Student: The target is a P-II family nitrogen regulator from Rhodocyclales, with this sequence: MTALAHIGRGIEKKLLTAIIRPGKGRRLLEQFAEAPGVLSMSHHHARGTGSSWSQRGKRFFTEQDVLIVLVEADHADAVFAGLYAAAGLGEQGAGMIFSETVLRGHPMMPLDAADW

The starting minibinder is: MRRFEVVATSYLDLEDPDGIAKVIFLKGENEPAVVVVPPGRDLSDERLERIYERLIEEYPEYEGKPVPFIPQ

Backbone model:
């Protein structure tokens, strides 16, 4: 086994992107950041056209929150479903969620010297 | 229903000085969607209007659909 082959075939991961109403990102981050399989999670501000974007003669951009979650592939479905439910994405106009396969991932694996 | 699957990624030349955006094409249960990832962190109305117009020039089928803009 070579280090390069190991890196190329490490833990399979998914990248989840949830686009949600502003103001929910921090609470969802706190809820899911330590969920099983989650390797990292962040939230950011974004903007977008809303579901009623094409208002007469003028375009409006609305504020949105974005959650980006790197998760081990075997936990991705559970985290996906949890975010969908907690963000209320079943409601019209509430946002969206999608996943991507990450071909190479690099988990952070700190070695804690206080680990007795 | 707002669950989507990524089906393609492409790039959109925003022309100088706006750079090149990544465009993520999504398939949902009922309708397609698109997400735009422009370079830089300027999400002003003026810049987003330019980006949106170039998106619709290239992909007119997305006019009137929700389009998130996520900064790089």
């Amino acid at each position: 086994m070579t280090a390069l082959a190991h890196i190329g075939r490490g833990i399979e991961k998914k990248l989840l992107t949830a686009i949600i109403r502003p103001g929910k990102g921090r609470r969802l981050l706190e809820q899911f950041a330590e969920a099983p399989g989650v390797l990292s999670m962040s939230h950011h501000h974004a903007r977008g056209t809303g579901s009623s974007w094409s208002q007469r003669g003028k375009r409006f951009f609305t504020e949105q929150d974005v959650l980006i979650v790197l998760v081990e592939a075997d936990h991705a479905d559970a985290v996906f479903a949890g975010l969908y439910a907690a963000a209320g994405l079943g409601e019209q106009g509430a946002g969206m969620i999608f996943s991507e396969t990450v071909l190479r991932g690099h988990p952070m694996m700190p070695l804690d010297a206080a680990d007795w | 229903m707002r669950r989507f699957e990524v089906v393609a990624t492409s790039y959109l030349d925003l022309e100088d000085p706006d750079g090149i955006a990544k465009v993520i094409f999504l398939k949902g249960e009922n309708e397609p969607a698109v997400v735009v990832v422009p370079p830089g962190r300027d999400l002003s109305d003026e810049r987003l209007e330019r980006i949106y117009e170039r998106l619709i020039e290239e992909y007119p089928e997305y006019e009137g659909k929700p389009v998130p803009f996520i900064p790089q």

Tutor: Every structure and binding outcome here comes from computation rather than measurement.

Student: Would asparagine in place of the binder's Arg2, with aspartate in place of Glu53, strengthen its grip?

Tutor: Yes, predicted binding strengthens. Asn2 keeps the backbone hydrogen bond to the target's Ile97 and adds bonds to the backbone of its Leu89 and Glu91, a job that suits a short amide. Asp53, in the binder's helix, gives up a salt bridge to the target's Arg59. The new bonds may outweigh that loss, though the substitutions' effects can't be separated. This design becomes the template.

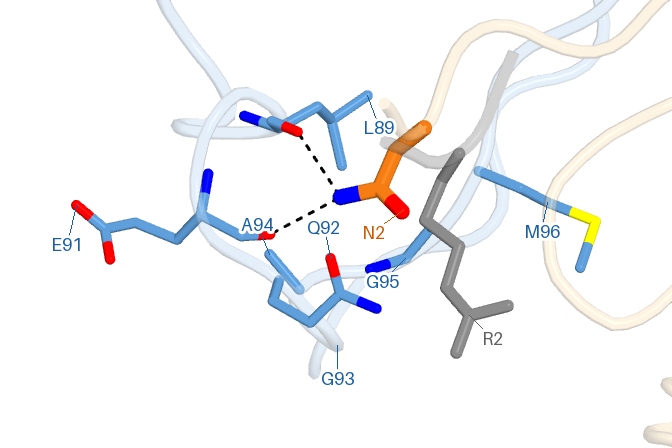
Asparagine replaces Arg2 near the target's Leu89, Glu91 and Gly95, with the old side chain gray, the new one orange and target residues blue. These views use one predicted model apiece and draw its polar contacts as dashes; only those that persist from model to model count as bonds in the text.

Student: How would you classify arginine in place of Asn2, with glutamate in place of Asp45?

Tutor: Predicted binding is sharply decreased. No reliable bound arrangement emerges, so the new contacts are unknown. Asp45 forms a salt bridge with the target's Arg47 in the template, but either substitution could be responsible. The template stays.

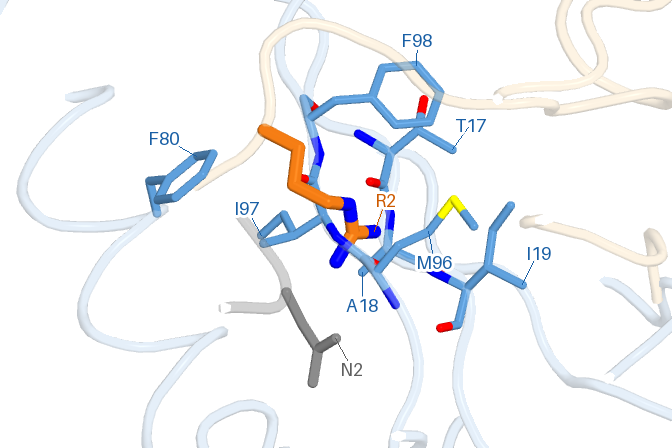
Arginine replaces Asn2, overlaid on the earlier pose near the target's Phe80, Met96 and Ile97.

Student: Is arginine in place of Leu48 a gain or a loss?

Tutor: A large predicted loss. Leu48, on the helix, lies against the target's Arg47 and Phe61. Arginine still reaches both, but puts a positive charge beside Arg47, and repulsion probably unsettles the patch. The binder's Leu43 loses its hydrogen bond to Arg47, and its Phe69 stops packing there.

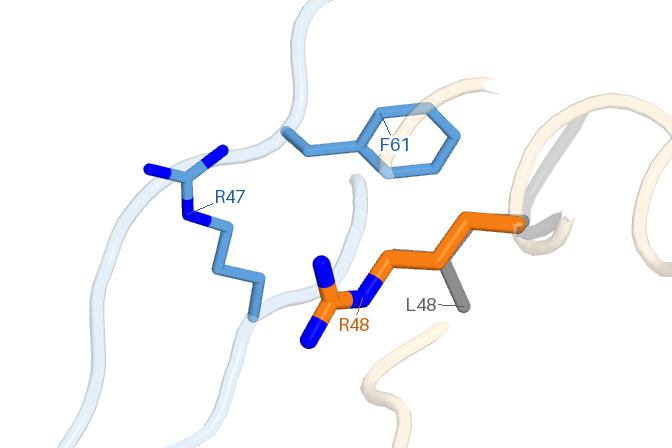
Arginine replaces Leu48 beside the target's Arg47 and Phe61.

Student: Would lysine in place of Arg3 and glutamate in place of Phe4 tighten the grip?

Tutor: No, the modelled grip weakens. Both sit in the binder's first strand. Lys3 still meets the target's Phe80. Glu4 keeps the backbone bond to the target's Ile97 but loses the packing on Met96, and the binder's Asn2 loses its own bond to Ile97. A charge on that greasy surface is the likelier cause.

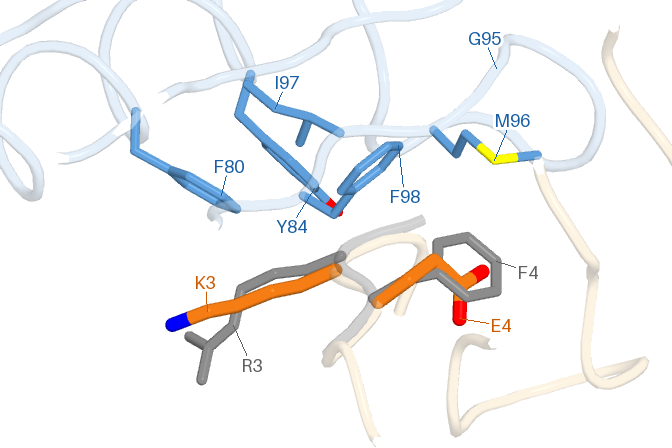
Lysine and glutamate replace Arg3 and Phe4 near the target's Phe80, Met96 and Ile97.

Student: How does glycine in place of Leu48 affect binding?

Tutor: It is predicted to decrease. Without a side chain, the position only grazes the target's Phe61 and leaves its Arg47, while the binder's Leu43 again loses its hydrogen bond. Taken with the arginine result, this suggests a need for uncharged bulk.

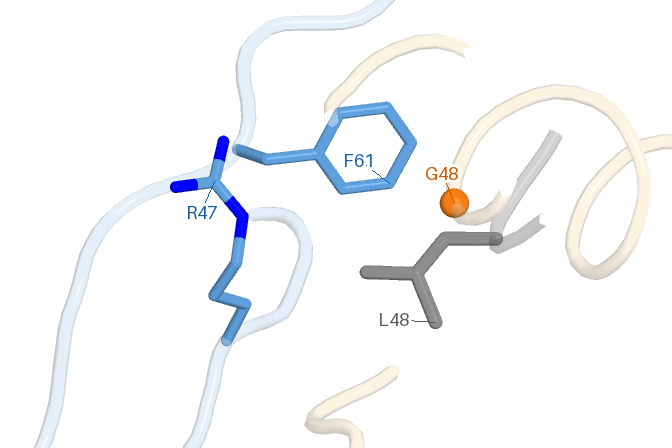
Glycine replaces Leu48 near the target's Arg47 and Phe61.

Student: Is proline in place of Met1 a gain or a loss?

Tutor: A gain, by prediction. Met1, at the binder's tip, only brushes the target's Tyr84, whereas proline rests on its Gly90. A compact, rigid ring plausibly settles against that loop more easily than a long, flexible chain. Pro1 joins the template.

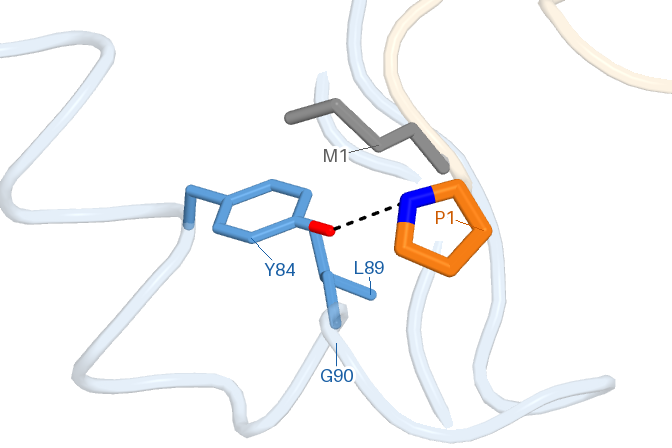
Proline replaces Met1 near the target's Tyr84, Leu89 and Gly90.

Student: Would phenylalanine in place of Arg3 and lysine in place of Tyr52 strengthen binding?

Tutor: No, predicted binding is much weaker. Phe3 meets the target's Phe80 and Tyr84 just as arginine does. Tyr52, on the helix, covers the target's Thr49, Trp53 and Arg59, but lysine retains only Trp53. Losing the broad ring and bringing positive charge near Arg59 may explain it, though neither substitution is tested alone.

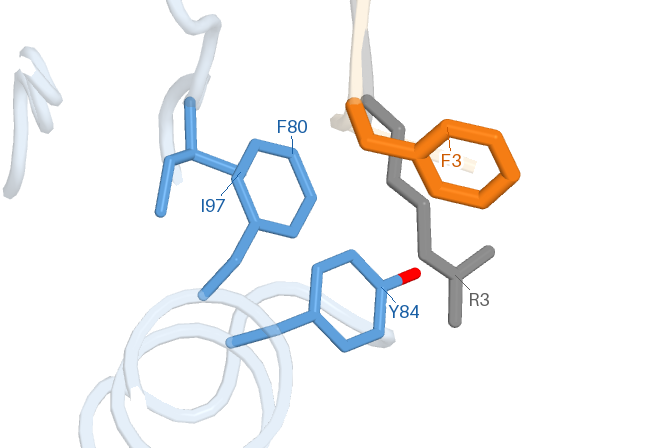
Phenylalanine replaces Arg3 beside the target's Phe80 and Tyr84.

Student: How would you classify aspartate in place of Glu15, with glycine in place of Asp45?

Tutor: Predicted binding is increased. Loop position 15 has no lasting target contact either way. Gly45 surrenders the salt bridge to the target's Arg47, and the binder's Lys22 loses one to the target's Glu100. However, the binder's Phe4 and Val6 gain backbone bonds to the target's Ser99, and Phe4 now lies against its Phe98. Longer strand pairing may be the benefit, though the contacts don't show how it arises. Both substitutions enter the template.

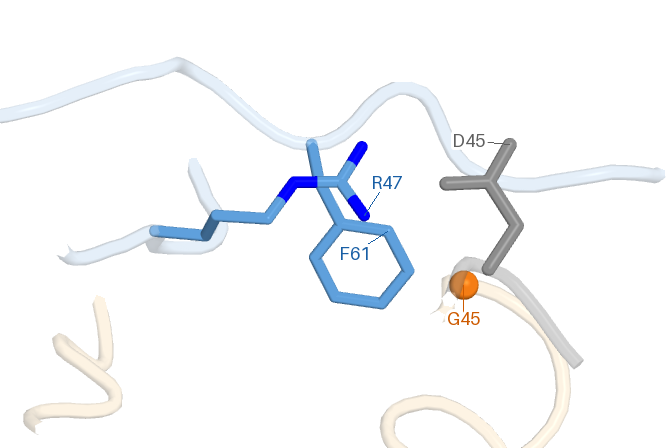
Glycine replaces Asp45 near the target's Arg47 and Phe61.

Student: Are valine in place of Phe4 and serine in place of Ala33 a gain or a loss?

Tutor: A large predicted loss. Val4 still touches the target's Met96 and Phe98, but its backbone bonds to Ile97 and Ser99 disappear, as does the binder's Val6 bond to Ser99. Ser33, in the third strand, loses only a faint touch on Met96. I infer that the large ring helps seat the strand, though serine may contribute to the loss.

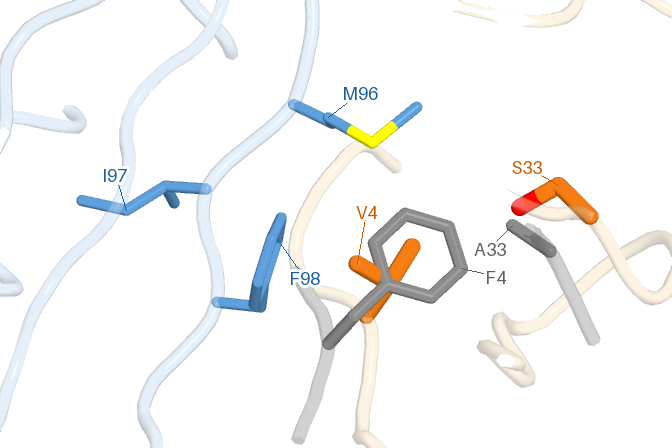
Valine and serine replace Phe4 and Ala33 near the target's Met96, Ile97 and Phe98.

Student: Would isoleucine in place of Thr9 improve the grip?

Tutor: No, the predicted grip is far weaker, with no dependable pose. Thr9, in the first strand, has no persistent target contact, so the contacts offer no explanation.

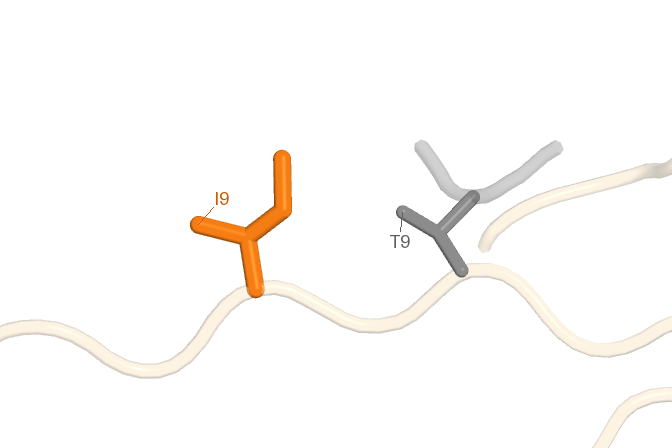
Isoleucine replaces Thr9, overlaid on the earlier pose with no target residue close enough to draw.

Student: And how would you classify isoleucine in place of Thr9 together with valine in place of Lys65?

Tutor: Essentially unchanged in the prediction, so the template stays. Ile9 grazes the target's Glu100, and loop residue Val65 loses lysine's backbone hydrogen bond to the target's Thr49. The pairing with the target's Ser99 goes, while the binder's Lys22 regains its salt bridge and its Arg41 bonds to the target's His44. These may offset each other. Ile9 can evidently be tolerated, though why is unclear.

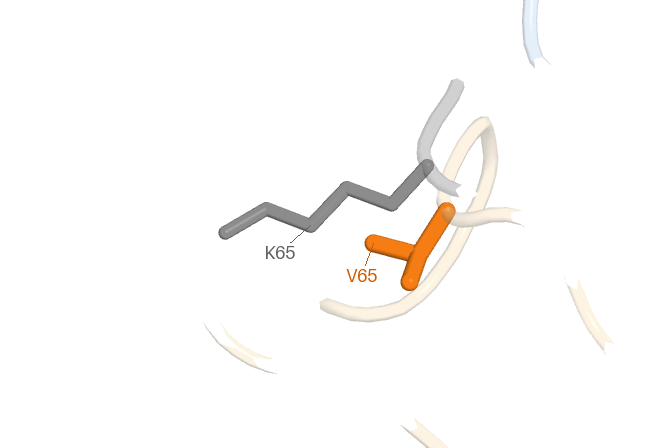
Valine replaces Lys65, with no target residue close enough to draw.

Student: Is phenylalanine in place of Leu26 a gain or a loss?

Tutor: A large loss in the model. Both side chains reach from the second strand to the target's Met96 and Phe98. With phenylalanine, though, the binder's Pro1 and Asn2 lose hydrogen bonds to the target's Tyr84 and Ile97, respectively. The bigger ring may crowd the patch and dislodge the binder's tip.

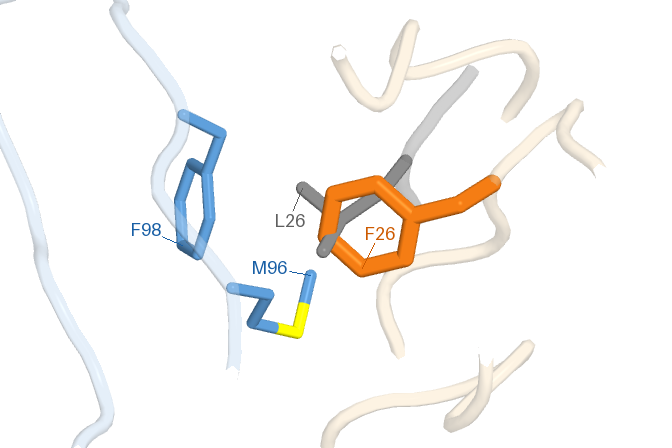
Phenylalanine replaces Leu26 beside the target's Met96 and Phe98.

Student: Would arginine in place of Tyr52 and tyrosine in place of Phe69 strengthen binding?

Tutor: No, binding is expected to weaken greatly. Arg52 loses tyrosine's contacts with the target's Thr49 and Arg59. In the binder's tail, Phe69 lies against the target's Arg47 and Phe61 and bonds to the Arg47 backbone, whereas Tyr69 only skims Ala46 and Arg47. The binder's Leu48 also leaves Phe61. The new charge, the added hydroxyl or both could be disrupting this cluster.

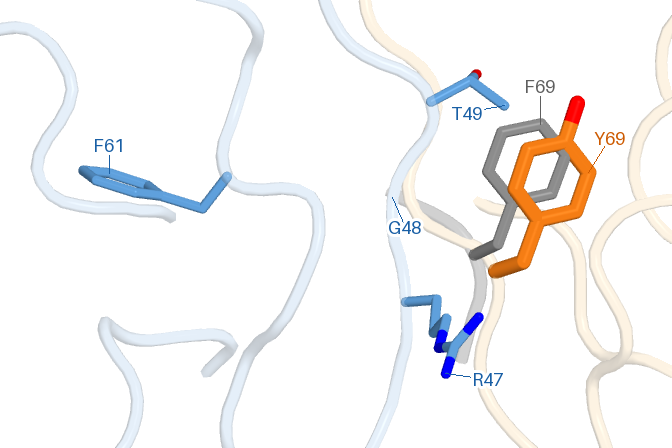
Tyrosine replaces Phe69 near the target's Arg47, Gly48, Thr49 and Phe61.

Student: How would you classify isoleucine in place of Thr9, with valine in place of Ile20?

Tutor: Predicted binding is greatly decreased, with no trustworthy pose. Neither strand position steadily touches the target in the template. Ile9 alone fares similarly, so this says little about Val20.

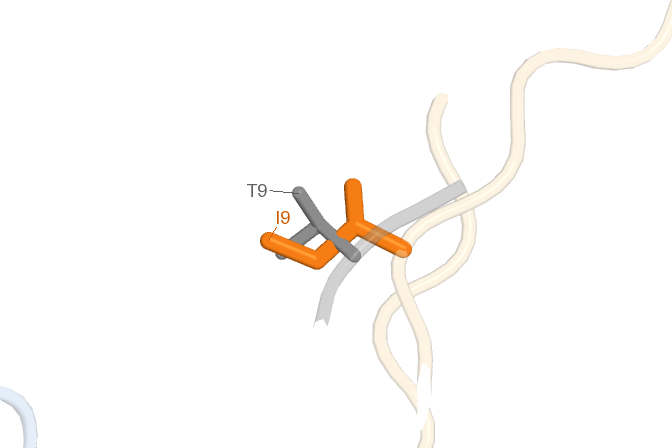
Isoleucine replaces Thr9, overlaid on the earlier pose, with no target residue near enough to show.

Student: Is glutamate in place of Pro17 a gain or a loss?

Tutor: A predicted loss. Neither residue in this loop holds on to the target. The binder's Phe4 and Val6 lose their bonds to the target's Ser99, although its Lys22, Pro32 and Val34 gain contacts. Proline's stiffness may help position the strands indirectly.

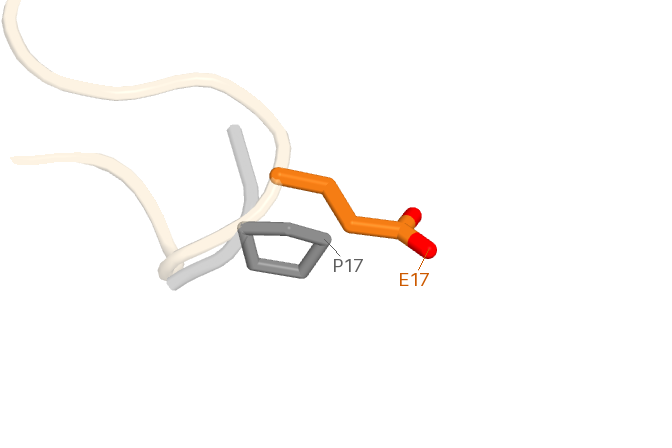
Glutamate replaces Pro17, with the old binder overlaid on the new pose and no target residue close enough to draw.

Student: Would tryptophan in place of Ile24 strengthen the grip?

Tutor: No, the computed grip is much weaker. Both residues pack from the second strand against the target's Phe98, and the binder's Pro71 loses touch with the target's His44. Tryptophan may be too bulky, but that small contact change hardly explains so large a drop.

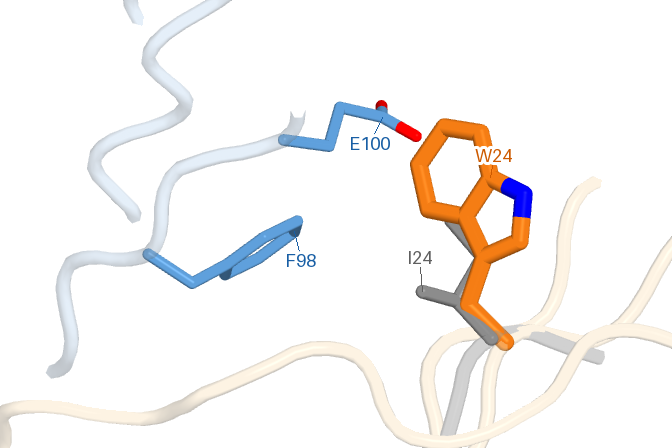
Tryptophan replaces Ile24 near the target's Phe98 and Glu100.

Student: Which design is best overall?

Tutor: The template carrying Pro1, Asn2, Asp15, Gly45 and Asp53, which is predicted to bind far better than the start: PNRFEVVATSYLDLDDPDGIAKVIFLKGENEPAVVVVPPGRDLSGERLERIYDRLIEEYPEYEGKPVPFIPQ

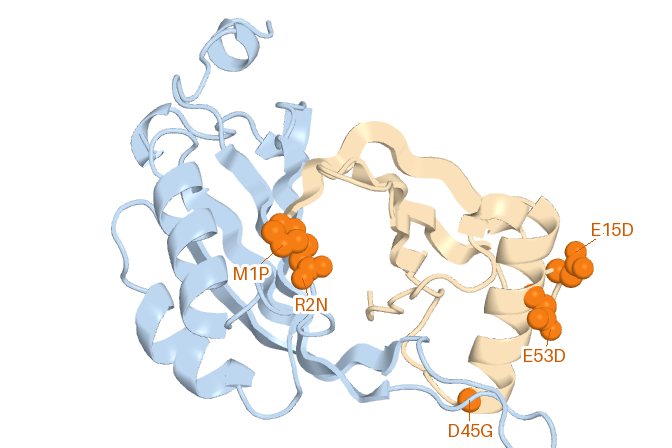
The final complex has the target pale blue, the binder pale orange and the side chains that differ from the start as orange spheres.

Student: What does this target want from a binder?

Tutor: The predictions favor a strand paired with the target's Ile97 and Ser99, through binder positions 2, 4 and 6. At its tip, they favor a compact proline at 1 and a short amide at 2 that bonds to the target's loop. The target's Met96 and Phe98 suit an aromatic ring at binder position 4 and medium aliphatic side chains at 24 and 26, where larger rings fare poorly.

Around the target's Arg47, Thr49, Arg59 and Phe61, the favored binder residues are Leu48, Tyr52 and Phe69, although the last two are only changed alongside other substitutions. The binder's tail adds backbone bonds there and hydrophobic packing on the target's Ile19. Salt bridges from binder positions 45 and 53 appear dispensable. The predictions argue against positive charge near the target's arginines, against stripping away hydrophobic side chains, and against assuming that residues without target contacts, such as the binder's Thr9 and Pro17, are free to change.